# Reading a Nanobody Interface on Ribosomal Protein S9

An arginine in a target strand gives this site its character: a long, positively charged side chain with greasy and acidic residues not far away. The target is bacterial 30S ribosomal protein S9, a component of the small ribosomal subunit. The binder is a nanobody, a single antibody domain that reaches its target mainly through three loops, CDR1, CDR2 and CDR3.

Every gain, loss or absence of change described here is a computed estimate, as are the structures; none has been measured.

Target sequence: MAIQQNYGTGRRKTSAARVFLRKGSGAIEVNGKTLEQFFGRETSRMIVRQPLELTQSADKFDIKVTVAGGGITGQAGAIRLGIARALIEYDETLKQPLRKAGFVTRDAREVERLNLVS

Starting nanobody: QVQLQESGGGLVQAGGSLRLSCAVSGSGFRILGMDWYRQAPGKQRELVASLDSDGDTNYADSVKGRFTITRDNAKNTVYLQMNSLKPEDTAVYYCHAIVRYRSEGRLADQYWGQGTQVTVSS

Computed backbone of the complex, before any changes:
Amino acid sequence: MAIQQNYGTGRRKTSAARVFLRKGSGAIEVNGKTLEQFFGRETSRMIVRQPLELTQSADKFDIKVTVAGGGITGQAGAIRLGIARALIEYDETLKQPLRKAGFVTRDAREVERLNLVS
Amino acid sequence: QVQLQESGGGLVQAGGSLRLSCAVSGSGFRILGMDWYRQAPGKQRELVASLDSDGDTNYADSVKGRFTITRDNAKNTVYLQMNSLKPEDTAVYYCHAIVRYRSEGRLADQYWGQGTQVTVSS
């Protein structure tokens, strides 16, 4: 069967992140680097991990992120939002706790999408 | 299932322009995002331009101001307009799509085109 993965996006300031979530062992890759290689600051790494810790998912997924634009703080926030959105795509029951914690602000499912090929 | 067909590559002089096209075919899915990547000989594949489902775009710094990604929903086609081309833009350009099939709930899949060669001569 196809590899199961969920997709989320996040923006903060001028930073944009694309996040792919797959079942796995907790590996996080950002732009081809480990989380520790990409973010030298522990606070940035903690921000990225917040939605995973809240949902007790830190060891359940392998996560690939492409992030562009902005500075380190904006990038960490964009990734956090993207991860939160991908988690909601995986399990919609996670939406309420993630919103209450402030990790996700708006459901992008209501935004018009590309509708190529019926 | 999704199929992506690139076209529009070729040989062009430095300073020239090309427009790449990516025709999307298949049924039973919704497009969540479309991208252009490129891979030069001996280098890793790199993101060139992206287009999200809400219409937001992003570009690699090396192409900002010169390349533009657009879509034509009536033709099921995404374009990369490449202006002010440089020899450094020489690469195989790949179309990439992120899709959601109706049958797979909220899962997302990725698809790649076969690539189209762009060669910029000095």

Numbering runs sequentially along each chain, not by an antibody scheme. The arginine is target Arg18. In the starting model, binder Asp35 (CDR1) and Asp52 (CDR2) form salt bridges with it, while binder Ile98 (CDR3) lies against it and its neighbours Tyr7 and Phe20. This starting design is the first baseline. Each mutant is compared with the current baseline and replaces it only if it is predicted to be better.

## CDR2, beside Arg18 and Arg11

What happens when Ser50, a small polar CDR2 residue near target Arg18, loses its hydroxyl through p.Ser50Ala?

Result: predicted binding is essentially unchanged, and the baseline stays. Serine only grazes Arg18, and alanine does the same. With so slight a contact, the hydroxyl probably contributes little here.

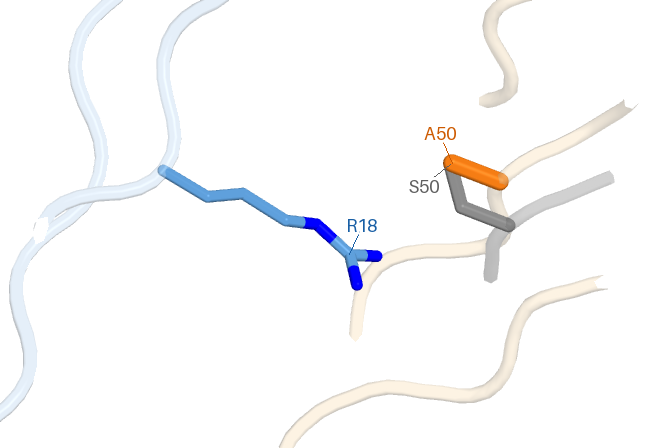
Close-up of p.Ser50Ala beside target Arg18, with the old side chain gray, the new one orange and the target's residue blue. Only one of the repeated predictions is pictured each time, with dashes for its possible hydrogen bonds; the text follows the consensus of the predictions, so the two can differ.

Further along CDR2, Asn58 sits near target Arg11 and Ala16. What does p.Asn58Ala do?

Result: the mutation is predicted to boost binding, and this mutant becomes the baseline. Both side chains make only light contact with Arg11 and Ala16, while binder Asp35 now also lies against Arg18. Perhaps a small nonpolar group suits the spot beside Ala16 better than a polar amide.

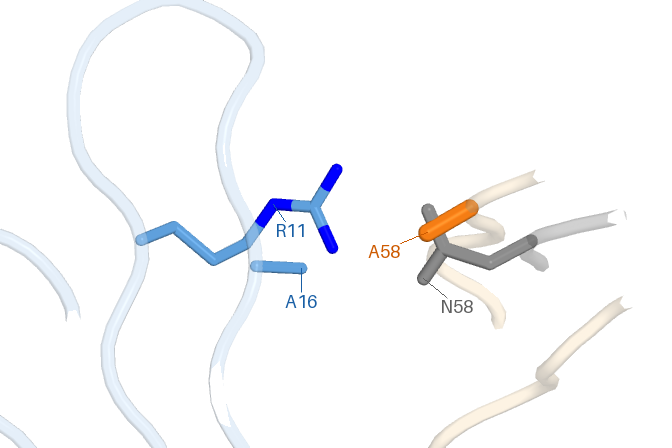
Close-up of p.Asn58Ala, with target Arg11 and Ala16 drawn.

## CDR3 and CDR1 along the target's edge

Leu107 in CDR3 rests against target Gln4 and Gln5. Can a rigid residue take its place, as in p.Leu107Pro?

Result: binding is predicted to be strongly diminished, so the baseline stays. The leucine's contacts are replaced by no placement the model can settle on. Proline's ring restricts the backbone, which may disturb a stretch where neighbouring Ala108 pairs with Gln5 through its own backbone.

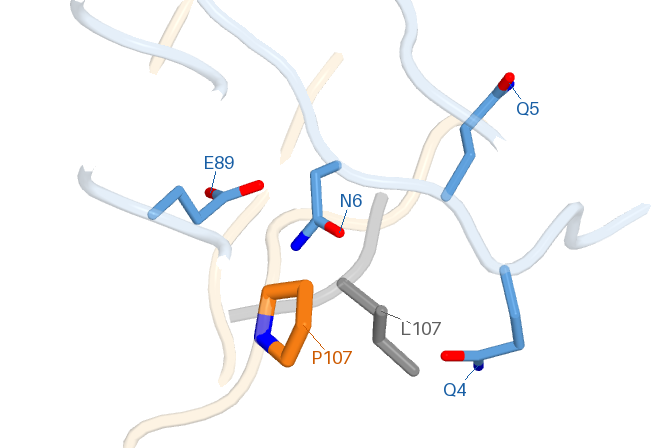
Close-up of p.Leu107Pro, with target Gln4, Gln5, Asn6 and Glu89 drawn.

Asp35 in CDR1 both touches target Arg18 and forms a salt bridge with it. What if the side chain is removed, as in p.Asp35Gly?

Result: p.Asp35Gly is predicted to be highly deleterious and is not kept. The baseline's contacts with Arg18 give way to an unresolved arrangement. Glycine has no acid to offer the arginine, a likely part of the loss.

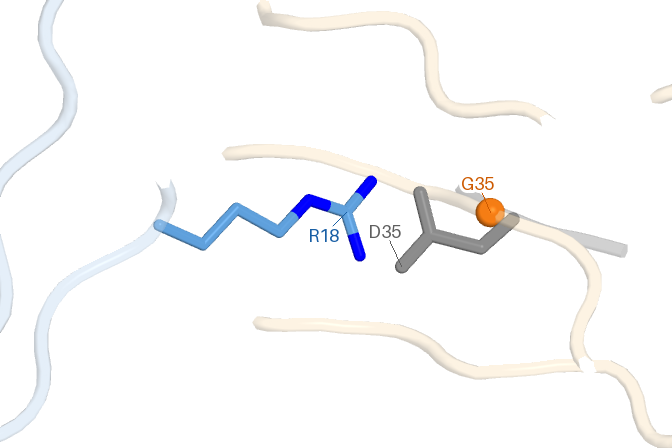
Close-up of p.Asp35Gly beside target Arg18.

Asp109, late in CDR3, skims target Ala2, Ile3 and Gln5. How does the mutant p.Asp109Gly compare?

Result: predicted binding is improved, and the glycine is carried forward in the new baseline. Contact at the position stays light, now with Ala2, Ile3 and Gln4. Elsewhere, binder Asp52 gains a salt bridge with Arg11 and Leu107 reaches Asn6, while Thr57 loses a backbone hydrogen bond to Arg11. These mixed shifts do not clearly explain the gain.

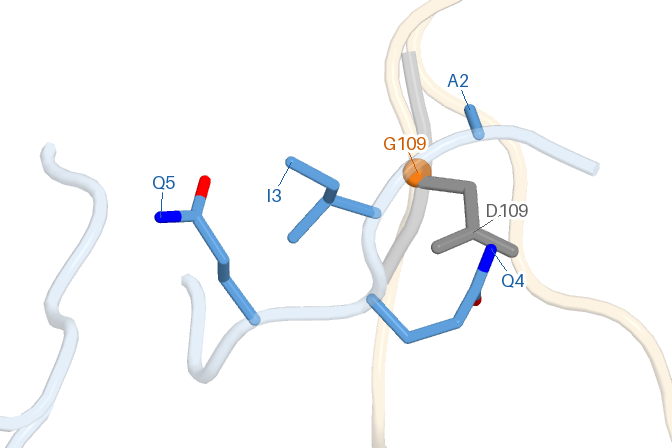
Close-up of p.Asp109Gly, with target Ala2, Ile3, Gln4 and Gln5 drawn.

Ile31 in CDR1 is a greasy residue set against target Leu116. Would an aromatic ring serve as well, as in p.Ile31Tyr?

Result: the mutation is predicted to diminish binding by a large margin; the baseline stays. Tyrosine leaves Leu116 and lies against Asn115 instead. A new backbone hydrogen bond from Gly109 to Gln4 does not make up for it. One plausible cause is the exchange of a greasy contact for one with a polar neighbour.

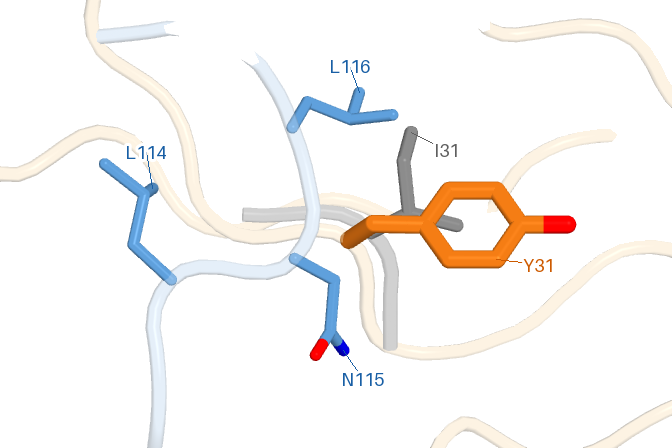
Close-up of p.Ile31Tyr, with target Leu114, Asn115 and Leu116 drawn.

Back at position 109, now glycine, what does a longer acidic side chain do in p.Gly109Glu?

Result: this mutant is predicted to be neutral, leaving the baseline as it was. Glycine's faint touch becomes fuller contact with target Ala2 and Gln4, including a hydrogen bond to Gln4, and binder Glu104 also hydrogen-bonds to Gln4. Extra contacts do not always bring a predicted gain, and nothing in the model shows what offsets them.

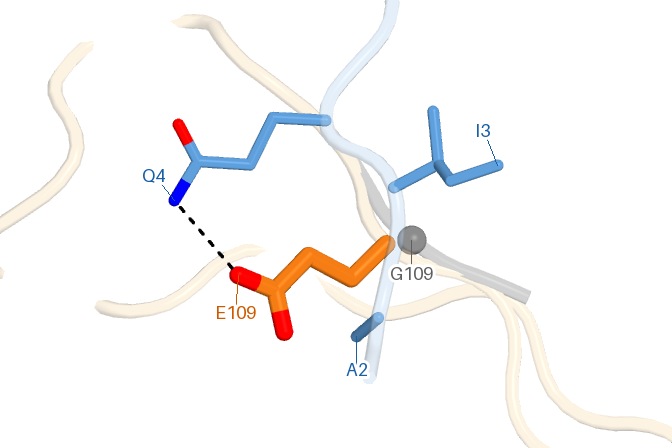
Close-up of p.Gly109Glu, with target Ala2, Ile3 and Gln4 drawn.

## Charge and backbone around Glu89 and Arg18

Arg100 in CDR3 forms salt bridges with target Glu89 and Glu112. What follows if it becomes a short, uncharged residue through p.Arg100Thr?

Result: predicted binding is sharply reduced, and the baseline is retained. Threonine makes no lasting contact with the target, and binder Ile31 and Asn76 both lose their hold on Leu116. Without a positive charge, threonine cannot pair with the two acids, which probably matters.

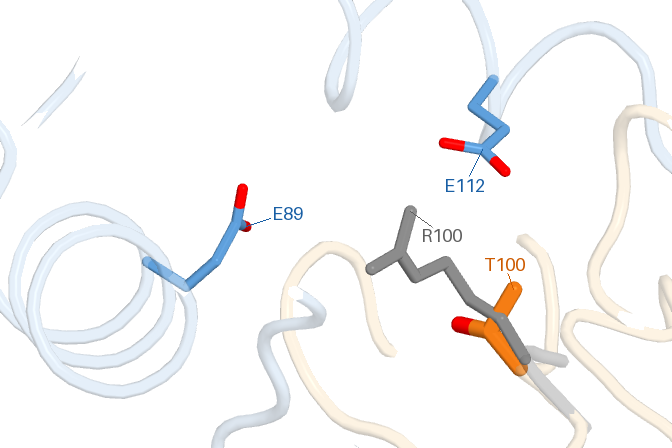
Close-up of p.Arg100Thr, with target Glu89 and Glu112 drawn.

Asp35 faces Arg18 with a short acidic side chain. Is the charge enough if the chain grows by one carbon, as in p.Asp35Glu?

Result: p.Asp35Glu is predicted to be strongly deleterious, so aspartate remains in the baseline. Yet glutamate still touches Arg18 and keeps the salt bridge, so the listed contacts do not account for the drop. The added length may fit poorly, suggesting that charge alone is not sufficient.

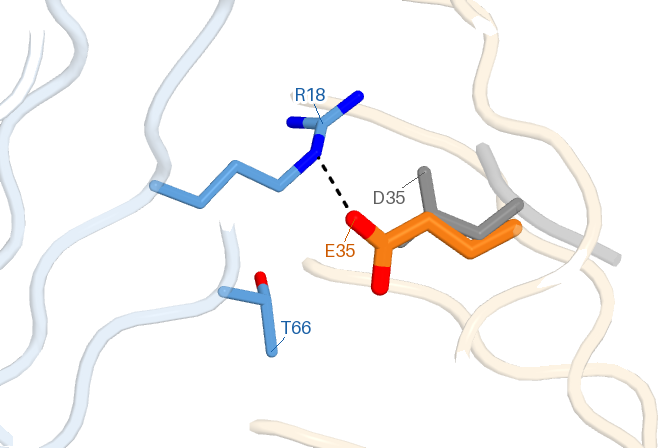
Close-up of p.Asp35Glu, with target Arg18 and Thr66 drawn.

If threonine is too short to replace Arg100, what about a large aromatic residue in p.Arg100Tyr?

Result: a large loss of binding is predicted, and the baseline does not change. The salt bridges with target Glu89 and Glu112 are replaced by no dependable placement. Tyrosine has size but no positive charge, so bulk does not appear to substitute for arginine.

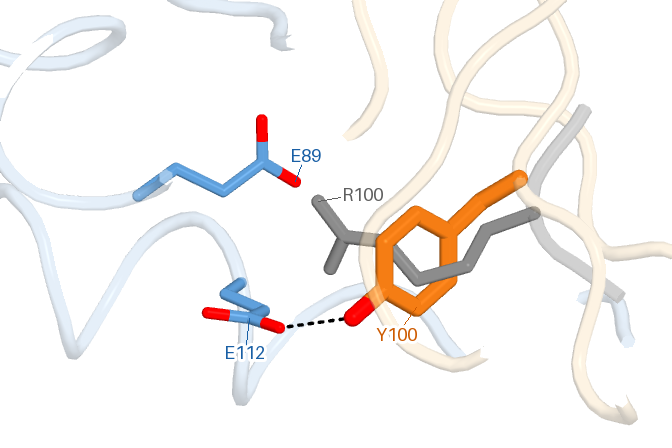
Close-up of p.Arg100Tyr, with target Glu89 and Glu112 drawn.

Leu51 in CDR2 reaches target Arg18 through a backbone hydrogen bond rather than its side chain. What does p.Leu51Pro do there?

Result: the mutant is predicted to bind far less well, and leucine is kept in the baseline. After the mutation the model no longer gives a trustworthy position for the contact. Proline constrains the backbone, a reasonable suspect where the backbone itself does the bonding.

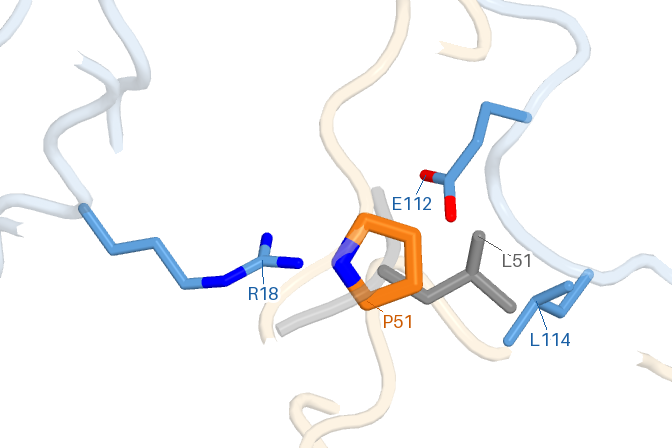
Close-up of p.Leu51Pro, with target Arg18, Glu112 and Leu114 drawn.

One more replacement at position 35 keeps a polar group but drops the charge. How does p.Asp35Thr fare against Arg18?

Result: binding is predicted to fall steeply; the baseline still carries aspartate. The earlier touch and salt bridge with Arg18 have no reliably modelled successor. Threonine's hydroxyl is polar but uncharged, so it cannot restore the salt bridge.

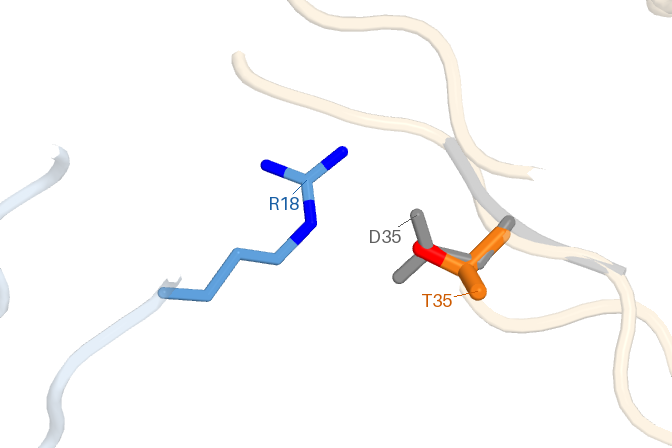
Close-up of p.Asp35Thr beside target Arg18, the mutant laid onto the earlier design's pose.

## The CDR3 centre and its surroundings

Ile98 in CDR3 lies against target Tyr7, Arg18 and Phe20. What changes when it is trimmed by one carbon in p.Ile98Val?

Result: p.Ile98Val is predicted to be highly beneficial and becomes part of the new baseline. Valine keeps Tyr7 and Phe20 but gives up Arg18. Elsewhere, binder Leu47 meets Ala68, Thr57 regains its backbone hydrogen bond to Arg11, and Tyr59 pairs backbone to backbone with Gly69. Possibly the smaller greasy side chain lets the surfaces settle together more closely.

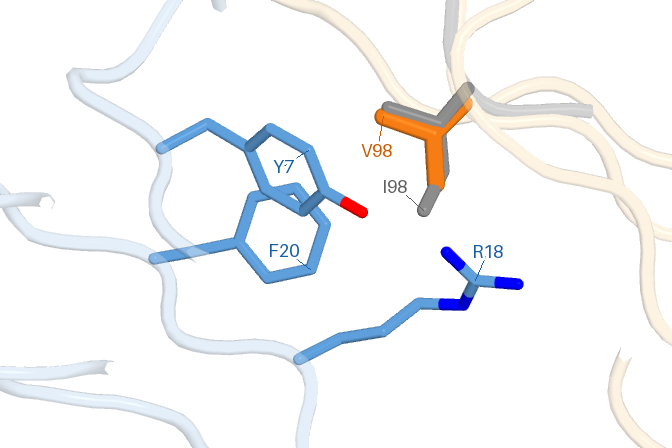
Close-up of p.Ile98Val, with target Tyr7, Arg18 and Phe20 drawn.

Glu104 in CDR3 leans on target Gln4. Does its negative charge matter, as p.Glu104Gln tests?

Result: no real change in binding is predicted, and the baseline stands. Glutamine holds the same contact with Gln4, although binder Arg106 loses a salt bridge with Glu92. The two side chains are similar in size, so the charge at 104 seems dispensable.

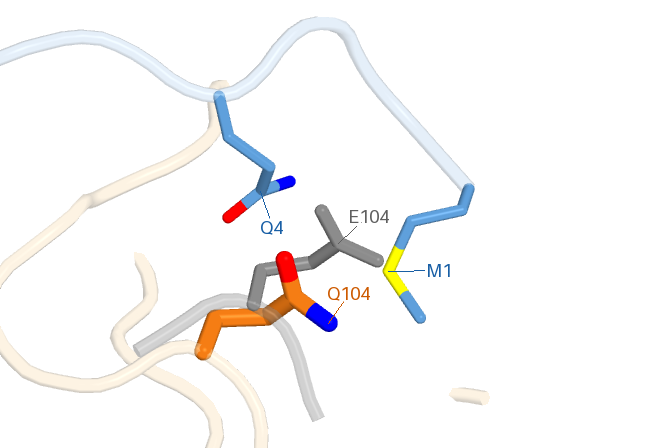
Close-up of p.Glu104Gln, with target Met1 and Gln4 drawn.

Gly33 in CDR1 brushes target Arg18 and has no side chain beyond hydrogen. What does p.Gly33Pro do in that space?

Result: predicted binding is greatly reduced, so glycine stays in the baseline. The light touch on Arg18 is followed by no arrangement the model can support. Proline is both bulkier and stiffer than glycine, and either property could be at fault.

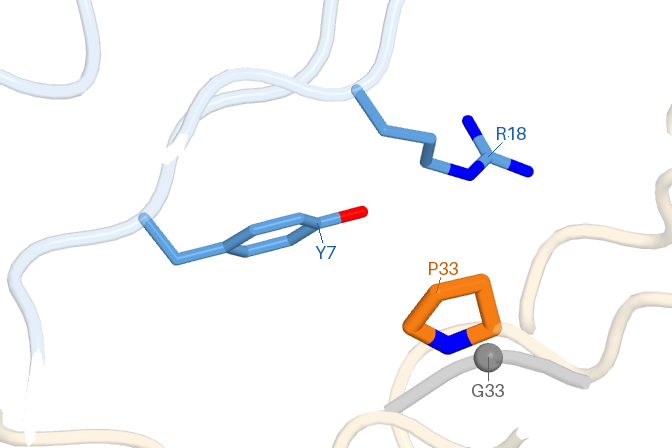
Close-up of p.Gly33Pro, with target Tyr7 and Arg18 drawn.

Tyr101 in CDR3 covers target Met1. Can a smaller ring stand in for it, as in p.Tyr101His?

Result: the mutation is predicted to be neutral, and the baseline is left alone. Histidine gives up Met1 and only skims Gln4. Binder Asp54 gains a salt bridge with Arg11 and contact with Arg109, while Thr57 loses its backbone hydrogen bond to Arg11. These gains and losses may roughly cancel.

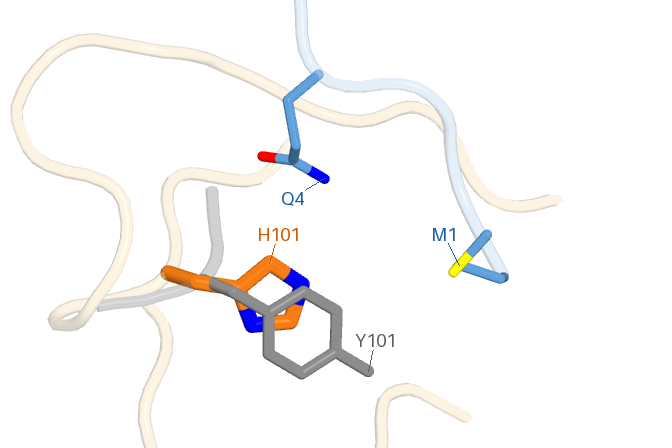
Close-up of p.Tyr101His, with target Met1 and Gln4 drawn.

Position 33 can also be given a long, charged side chain. What does p.Gly33Arg do next to Arg18?

Result: p.Gly33Arg is predicted to diminish binding severely, and the baseline remains in place. Glycine's slight contact with Arg18 is lost to an uncertain placement. Arginine brings far more bulk, and also places a second positive charge near Arg18.

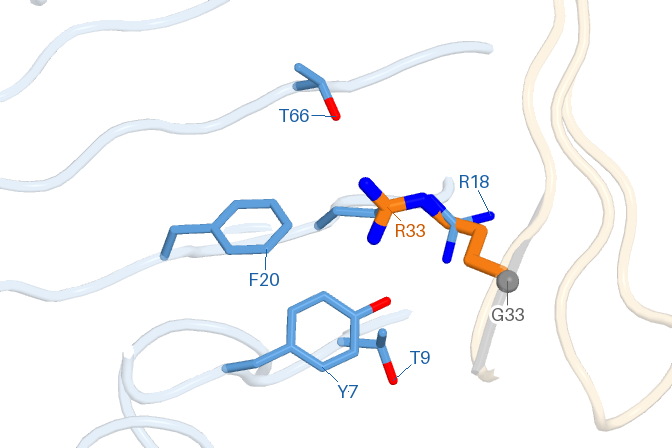
Close-up of p.Gly33Arg, with target Tyr7, Thr9, Arg18, Phe20 and Thr66 drawn, the mutant laid onto the earlier design's pose.

The best design overall is the last baseline, p.Asn58Ala + p.Asp109Gly + p.Ile98Val, with predicted binding far better than the start.

Final nanobody: QVQLQESGGGLVQAGGSLRLSCAVSGSGFRILGMDWYRQAPGKQRELVASLDSDGDTAYADSVKGRFTITRDNAKNTVYLQMNSLKPEDTAVYYCHAVVRYRSEGRLAGQYWGQGTQVTVSS

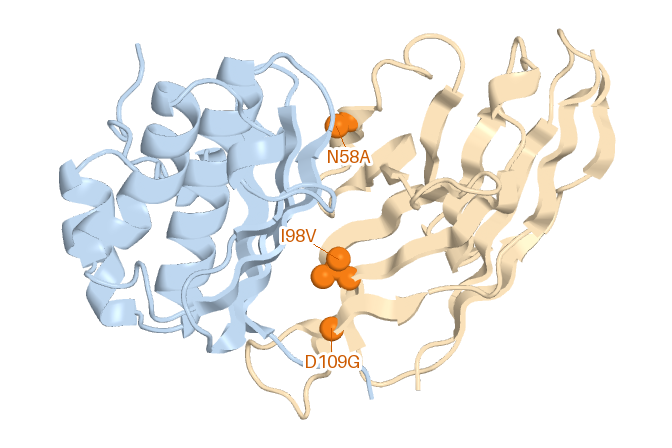
The whole final complex, target pale blue and binder pale orange, with the side chains that differ from the start as orange spheres.

## What this target wants from a binder

The predictions favor a short acid facing target Arg18. Asp35 fills that role, and glycine, threonine and even glutamate are all predicted to be much worse, so both charge and length seem to count. Beside it, position 33 favors glycine: proline and arginine both fail in the model.

Against Tyr7 and Phe20, a compact greasy side chain is favored, with valine at 98 well ahead of isoleucine. Nearby, alanine is preferred to asparagine at 58, and in the final model it lies against Ala68.

Arginine is favored at 100, since threonine and tyrosine both cost a great deal. Its exact role is less certain, because the final model lists no contact for it. There, Arg106 forms salt bridges with Glu89 and Glu92, though no mutation tests that residue. Asp56, paired with Arg11, is likewise promising but untested.

Avoid proline at 51 and 107, where the neighbouring backbone bonds with the target, and avoid tyrosine in place of Ile31.

Other positions look more forgiving. Glutamine at 104 and histidine at 101 are predicted to be neutral. So is alanine at 50, although it was tried only in the starting design, and Ser50 hydrogen-bonds to Arg18 in the final model. At 109, glycine is favored over aspartate, yet glutamate matches glycine, so a negative charge there is not clearly the problem.